Engineer: The target is the fatty acid-binding protein DegV from Chloroflexota: MIRIITDSTCNLPPETLEKYNIRIAPISIQFLDETYEEDIDIDRDTFYRKIDEMGIIPTTSQPTPAWFAKFYEEADPEKDEVLVITITQKHSGTYDSAILAKSMVPDVEVTVFDSASISLGTGWMILEAARAVEEGKDMETILKRLEHIRDNSTLFLTPAVLKYLQMSGRVGKLQGAIASLLNVKPIIGLTDGALAAIENVRTRGKAIERLLTLTKEAFGDKPVKVAVIHARAEEDGRKLLELVKKRFNVQEVLFGDLVASLAVHGGPGVIAVFAYPV

The starting design is a 94-residue minibinder: QEALYNELLIRLLRGANRRERRGFLPAFLVFQRQVRRERARSRAAGDRAAFERAAQAEFEALQEEMLDIAEGDPELQALIRRAFPETREALRRQ

Structure prediction before any mutation:
């Protein structure tokens, strides 16, 4: 049996994780003198409340190798193999933790796949893998499907509040340009697992339109699967979702509120669209 | 520092049977969480010496717990008793 493990940034809902018995290694979140493990001892409501009360932007750390090793040890080395699907290596040490954990449980066959994505982009790959396992597909077939998604997907996003990305340092171009501009709405894209600012617009409405236009340029009328992500911006998220359904040949769509470990970096109000061709 | 703790864990897991590994991994996760909490607290306070004392106390508690898990496995207990001081010494050289 192929067992699936991922990190807490994947953004899949609890019922999906339970349905497919997907194990989650938690990202750690630091608030000055406090540290928490995502969805174990801090939830999303508490996360936002602490930011408001403390007036700080927290930091994150990847799951430890021991978390992955604990899940690897759950597998039967004679009957099972493990597939780990992680957030992009470009922005997190999660992949490296999963690789190191192989040395802790060497009798279990473990494959670690870098999604080169984040949030429901990673989540889509996990869901596709879980469905393929349920269909009785082997590891080679699953990995080819995941490579197809990774190689042909897009992710575009726009933050509402720039200071989170600036403090994070995950998008280097923002650090230099933002100090001098008010009302800048950057459009950030994903290339080979790395987030980078690709253009600027002046309004939230224009930013939403650019997310859609850039995605349309990539896929046209091709059948696509899509994810729409927002961080505590459900109204704007729903608007984007409606426009996606209207303008694209959507085969399936996921919609989610961004997990706390990524909201540390993207900030409240960030919205995003992920898509890949069927 | 965490690299040396991970090397310790790898070394001990290689000497352990499946039951012992299933006990060691949760114990190590508790240890690791506590050390991270103390590191965060100590950085906020600017008190490295307090962190080092708290981390050492957690390290000694982990050794005691792993010895208990390895009850009835004298070769593994001997490895634990050898590996913990070696890891402590390696940490001091950093």
């Amino acid at each position: 049996m192929i067992r699936i493990i991922t990190d807490s940034t994947c953004n899949l809902p609890p019922e999906t994780l339970e349905k497919y018995n997907i194990r989650i290694a938690p990202i750690s979140i630091q608030f000055l003198d406090e540290t928490y493990e995502e969805d174990i001892d801090i939830d999303r409501d508490t996360f936002y409340r602490k930011i408001d009360e403390m007036g700080i932007i927290p930091t994150t750390s990847q799951p430890t190798p021991a978390w992955f090793a604990k899940f690897y040890e759950e597998a039967d080395p004679e009957k099972d193999e493990v597939l780990v699907i992680t957030i992009t290596q470009k922005h997190s040490g999660t992949y490296d933790s999963a690789i190191l954990a192989k040395s802790m449980v060497p009798d279990v066959e473990v494959t670690v796949f870098d999604s080169a994505s984040i949030s429901l982009g990673t989540g889509w790959m996990i869901l596709e893998a879980a469905r393929a396992v349920e269909e009785g597909k082997d590891m080679e077939t699953i990995l080819k499907r995941l490579e197809h998604i990774r190689d042909n997907s897009t992710l575009f996003l726009t933050p509402a509040v720039l200071k989170y990305l600036q403090m994070s340092g995950r998008v280097g171009k923002l650090q230099g340009a933002i100090a001098s501009l008010l009302n800048v709405k950057p459009i950030i894209g994903l290339t080979d697992g790395a987030l980078a600012a690709i253009e600027n617009v002046r309004t939230r409405g224009k930013a939403i339109e650019r997310l859609l236009t850039l995605t349309k340029e990539a896929f046209g009328d091709k059948p696509v699967k899509v994810a729409v992500i927002h961080a505590r911006a459900e109204e704007d998220g729903r608007k984007l979702l409606e426009l996606v359904k209207k303008r694209f040949n959507v085969q399936e769509v996921l919609f989610g509120d961004l997990v706390a470990s990524l909201a540390v970096h993207g900030g409240p109000g960030v919205i995003a669209v992920f898509a890949y061709p069927v | 520092q965490e690299a040396l703790y991970n090397e310790l864990l790898i070394r001990l897991l290689r000497g352990a049977n499946r039951r012992e590994r299933r006990g060691f991994l949760p114990a190590f996760l508790v240890f690791q969480r506590q050390v991270r909490r103390e590191r965060a607290r100590s950085r906020a306070a600017g008190d490295r010496a307090a962190f080092e004392r708290a981390a050492q106390a957690e390290f000694e508690a982990l050794q005691e717990e792993m010895l208990d898990i390895a009850e009835g496995d004298p070769e593994l207990q001997a490895l634990i008793r050898r590996a913990f001081p070696e890891t402590r010494e390696a940490l001091r050289r950093q």

Where does it sit?

Analyst: Its first helix lies against target M104. Its second crosses the target's helical A66, W67, A69, K70 and E73, then reaches the acidic D33, E37 and D41. Every structure and binding effect here is a computed estimate, presumably reasonable but never measured.

Engineer: The first variant combines L13->F and R18->H. Binder L13 rests on target M104, while R18 forms a salt bridge with E73 and a hydrogen bond to the A75 backbone.

Analyst: Predicted binding is greatly reduced. F13 still meets M104, but H18 only hydrogen-bonds to E73. Histidine, shorter and mostly neutral, probably replaces arginine poorly, though either mutation could be responsible.

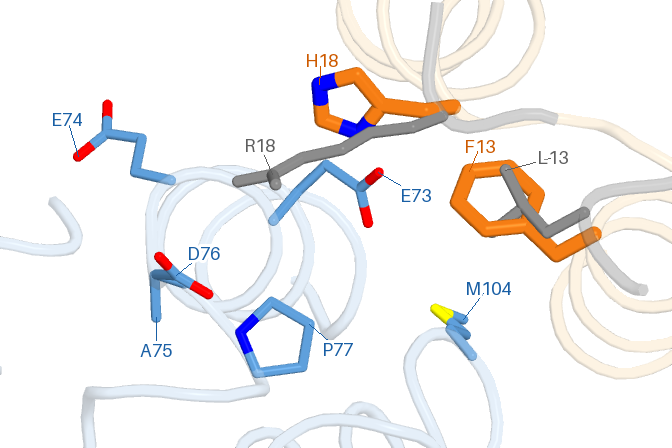
R18->H and L13->F near target E73, A75 and M104, with old side chains gray, new ones orange and target residues blue. Dashes in these pictures mark polar contacts in a single prediction; the discussion ignores those that don't recur across predictions.

Engineer: What about R18->E alone, at that same contact with E73 and A75?

Analyst: It is computed to be highly unfavorable. E18 hardly reaches E73, and both bonds disappear. Like charges now face each other, suggesting that this spot needs a cation.

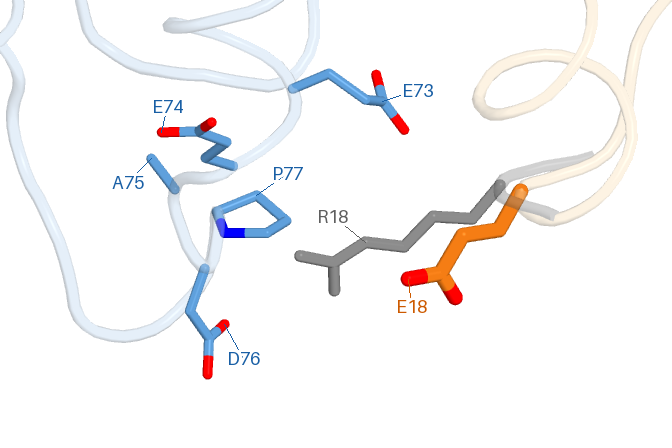
R18->E beside target E73 and A75.

Engineer: Next are L25->F and Q32->I. Binder L25 lies against target A69, K70 and E73, and Q32 hydrogen-bonds to T64.

Analyst: Predicted binding is sharply reduced, and no reliable pose emerges. Phenylalanine may crowd the target helix, and isoleucine's side chain cannot hydrogen-bond, but their effects cannot be separated.

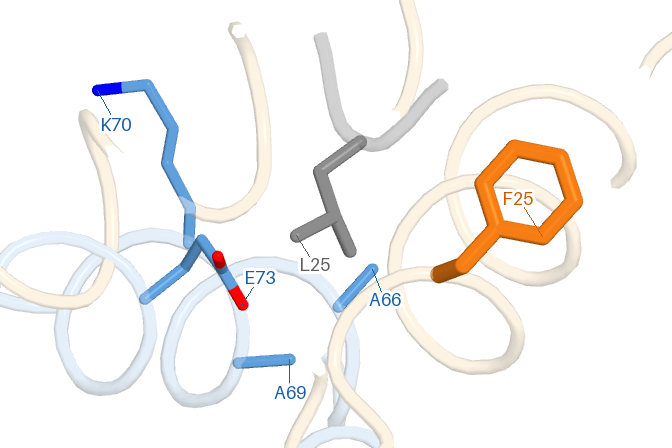
L25->F overlaid on the parent pose, near target A66, A69, K70 and E73.

Engineer: And R22->Y? That arginine leans on target E73 and hydrogen-bonds to its backbone.

Analyst: This is computed to be very unfavorable, leaving the binder's placement uncertain. A rigid, neutral ring presumably suits this acidic spot less than a flexible, positive side chain.

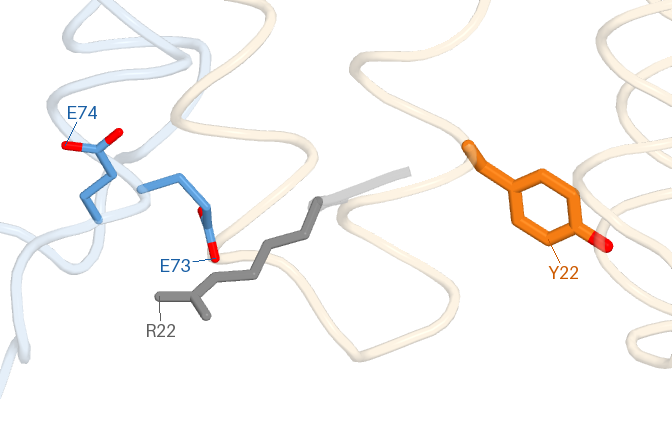
R22->Y overlaid on the parent pose, beside target E73 and E74.

Engineer: Binder R33 has a salt bridge with target E37. What does R33->K do?

Analyst: Predicted binding is improved, and this variant becomes the parent sequence. K33 lies against E37 and pairs with both E37 and D41. Lysine's compact charged tip may fit better between the carboxylates.

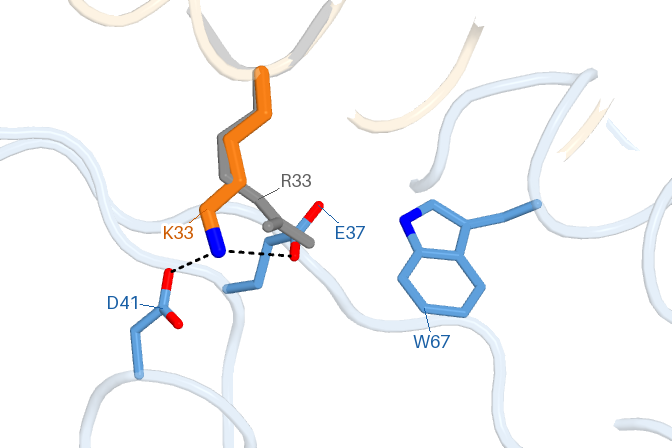
R33->K among target E37, D41 and W67.

Engineer: In this parent, binder R37 only grazes target D33 and T35. How does R37->L fare?

Analyst: It is computed to be strongly unfavorable, with no dependable pose. Such faint contacts hardly explain that, although losing positive charge near an acidic patch may matter.

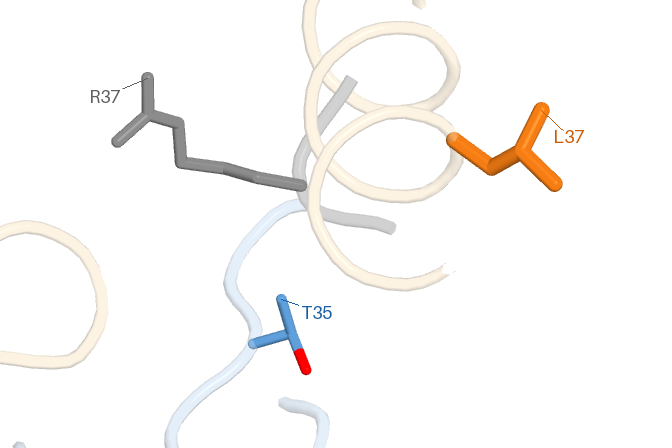
R37->L overlaid on the parent pose, near target T35.

Engineer: Then K33->Q, changing the lysine that bridges target E37 and D41?

Analyst: Predicted binding is much reduced. Q33 still touches E37 but forms neither salt bridge. Since arginine and lysine both do better, charge appears to be the requirement.

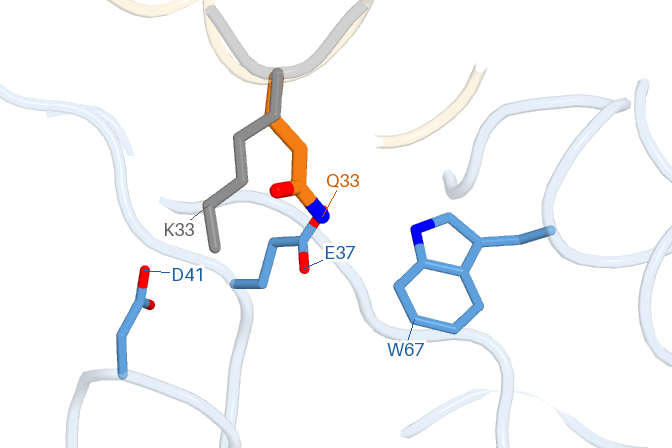
K33->Q with target E37, D41 and W67.

Engineer: Consider R21->K with A40->I. Binder R21 now has salt bridges to target E73 and D107, and A40 sits against D33.

Analyst: The pair is computed to be highly unfavorable. K21 touches E73 without either salt bridge. I40 reaches target Q30 as well as D33, while binder A44 loses D33. The lost charge pairs are a plausible cause, but isoleucine's bulk could contribute.

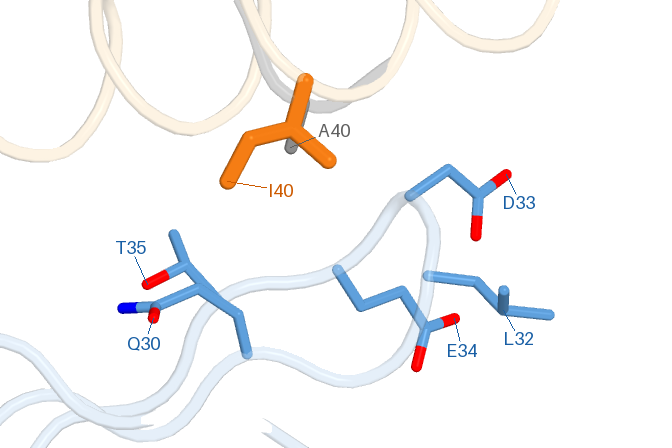
A40->I near target Q30, L32 and D33.

Engineer: What about I10->V and L25->V? Binder I10 touches target M104, and L25 covers A69, K70 and E73.

Analyst: Together they leave predicted binding greatly reduced. V10 keeps M104, but V25 no longer reaches E73, and binder R18 loses its salt bridge there. The shorter side chains may loosen the fit, though neither is singled out.

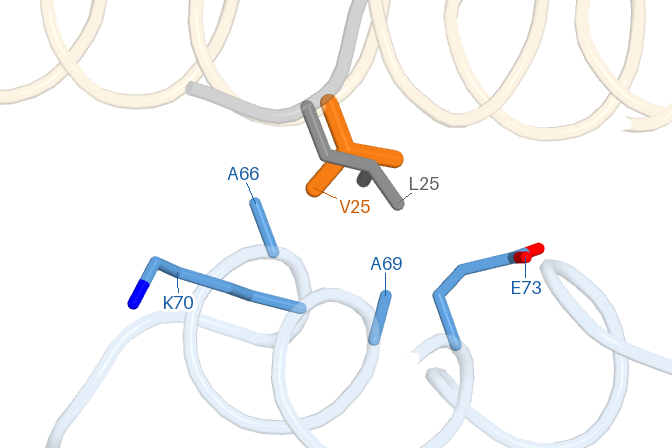
L25->V facing target A66, A69, K70 and E73.

Engineer: Take R21->K by itself, at the arginine linking target E73 and D107.

Analyst: Even alone, it is computed to be very unfavorable. Again K21 touches E73 and both salt bridges vanish. The charge is unchanged, so arginine's reach and broad guanidinium group probably matter here, unlike at position 33.

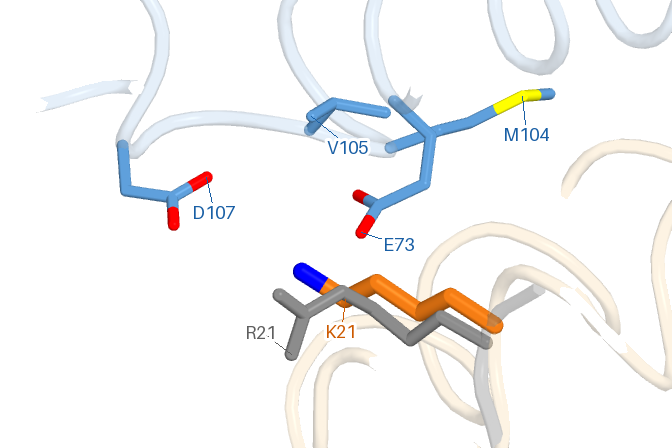
R21->K near target E73 and D107.

Engineer: And R21->F with A40->Y, replacing that same arginine and the alanine against target D33?

Analyst: Predicted binding is severely reduced, and the binder has no trustworthy placement. Phenylalanine cannot form salt bridges, and tyrosine may be too large beside D33. Either could account for it.

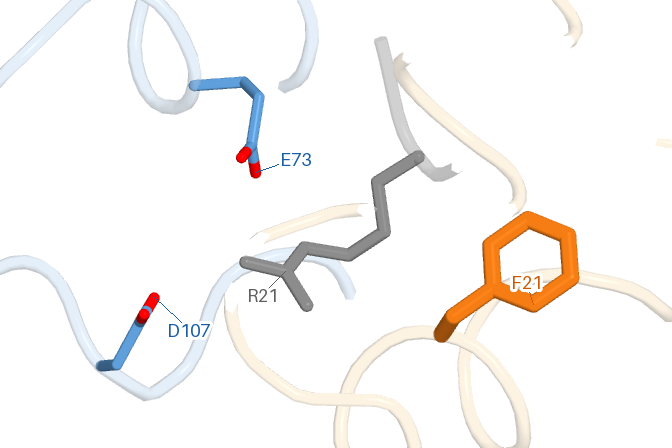
R21->F overlaid on the parent pose, near target E73 and D107.

Engineer: Binder R41 just brushes target D33. What happens with R41->N?

Analyst: The mutation is computed to be strongly unfavorable. N41 makes no stable target contact, and binder N6 loses M104. These small changes explain little; weaker attraction to the acidic loop, or a less stable helix, are possibilities.

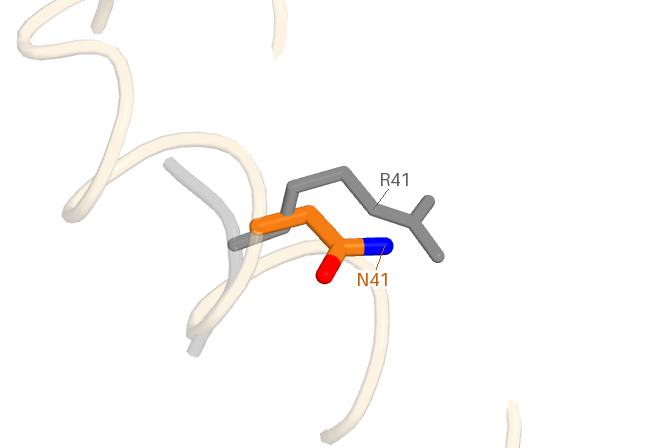
R41->N with the old binder overlaid on the new pose, and no target residue close enough to draw.

Engineer: How about A40->P, at the alanine resting on target D33?

Analyst: Predicted binding is heavily reduced, without a credible pose. Proline lacks the backbone amide hydrogen a helix needs, so it probably distorts the binder's second helix.

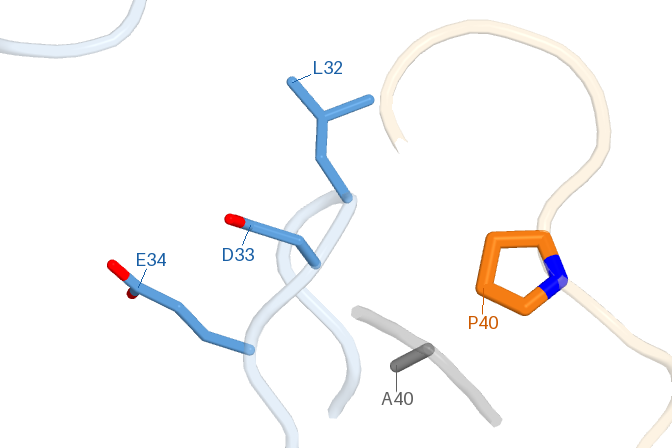
A40->P overlaid on the parent pose, near target L32, D33 and E34.

Engineer: Now L29->I and L76->I. Binder L29 nestles against target A66, W67 and K70, while L76, in the fourth helix, has no consistent target contact.

Analyst: This combination is computed to be favorable, and both mutations enter the parent sequence. I29 keeps the same partners. Binder N6 gains P65, L9 gains A66 as F28 loses it, and R36 hydrogen-bonds to the Q62 backbone. Isoleucine's branching may adjust the fit, but I76, still away from the target, could act through the fold.

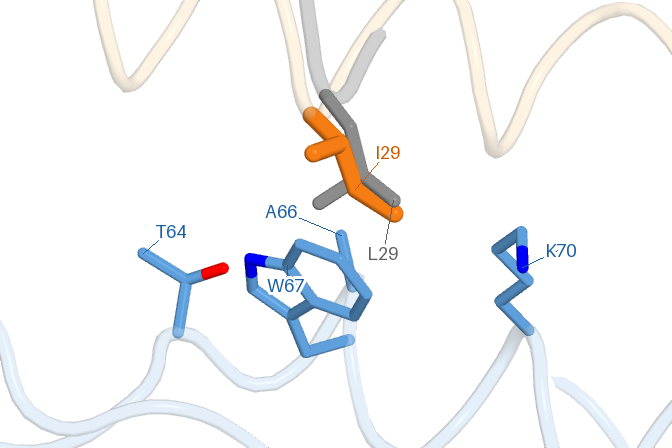
L29->I with target T64, A66, W67 and K70.

Engineer: What of L13->A with P26->D? Binder L13 lies on target M104, and P26 scarcely meets K70.

Analyst: Predicted binding is improved, so both are kept. A13 still touches M104, and D26 forms a salt bridge with K70. Binder R14 now hydrogen-bonds to the S103 backbone and touches P106, although N6 loses M104 and R22 its backbone bond to E73. Alanine may let the first helix settle, while aspartate complements the lysine and removes a helical proline. The credit cannot be divided.

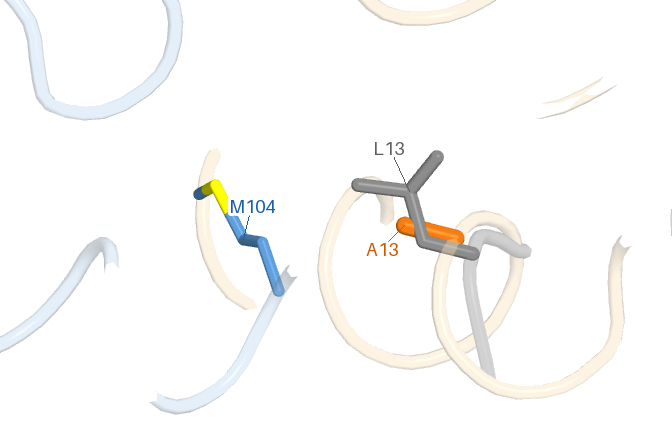
L13->A beside target M104.

Engineer: Which design comes out best overall?

Analyst: That last variant, carrying L13->A, P26->D, L29->I, R33->K and L76->I. Its predicted binding is greatly improved over the start, and its interface is modelled with confidence.

Its sequence is: QEALYNELLIRLARGANRRERRGFLDAFIVFQKQVRRERARSRAAGDRAAFERAAQAEFEALQEEMLDIAEGDPEIQALIRRAFPETREALRRQ

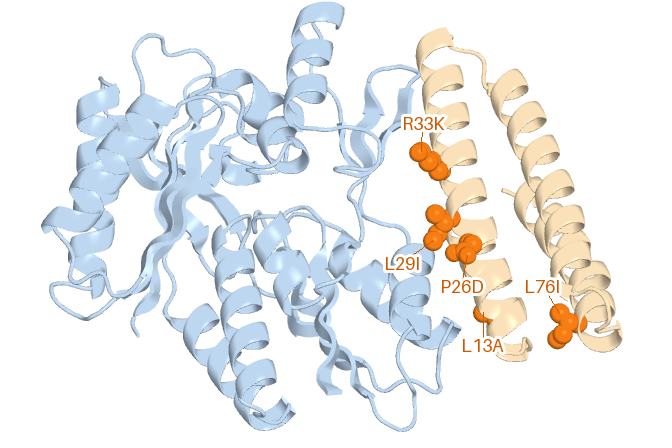
The final complex, with the target pale blue, the binder pale orange and side chains that differ from the start as orange spheres.

Engineer: So what does this target want from a binder?

Analyst: The predictions favor nonpolar contacts flanked by well-placed charges. Binder L9, I10 and A13 cover target M104, while L25 and I29 meet the patch around A66, W67 and A69. Aliphatic side chains suit these positions, and Q32 sits against T64, although the evidence for all of these comes from paired mutations or contacts alone.

Around target E73 and D107, the predictions favor arginines at binder positions 18, 21 and 22, with even lysine falling short at 21. Lysine is preferred at 33, facing E37 and D41. The best design also sets aspartate 26 against target K70, and keeps R37, R41 and a small alanine at 40 near the D33 loop.

They argue against neutralizing or reversing those positive charges, even where contact looks faint, and against proline at 40. Less certainly, they disfavor bulky side chains at 13, 25 and 40, and valine at 10 and 25.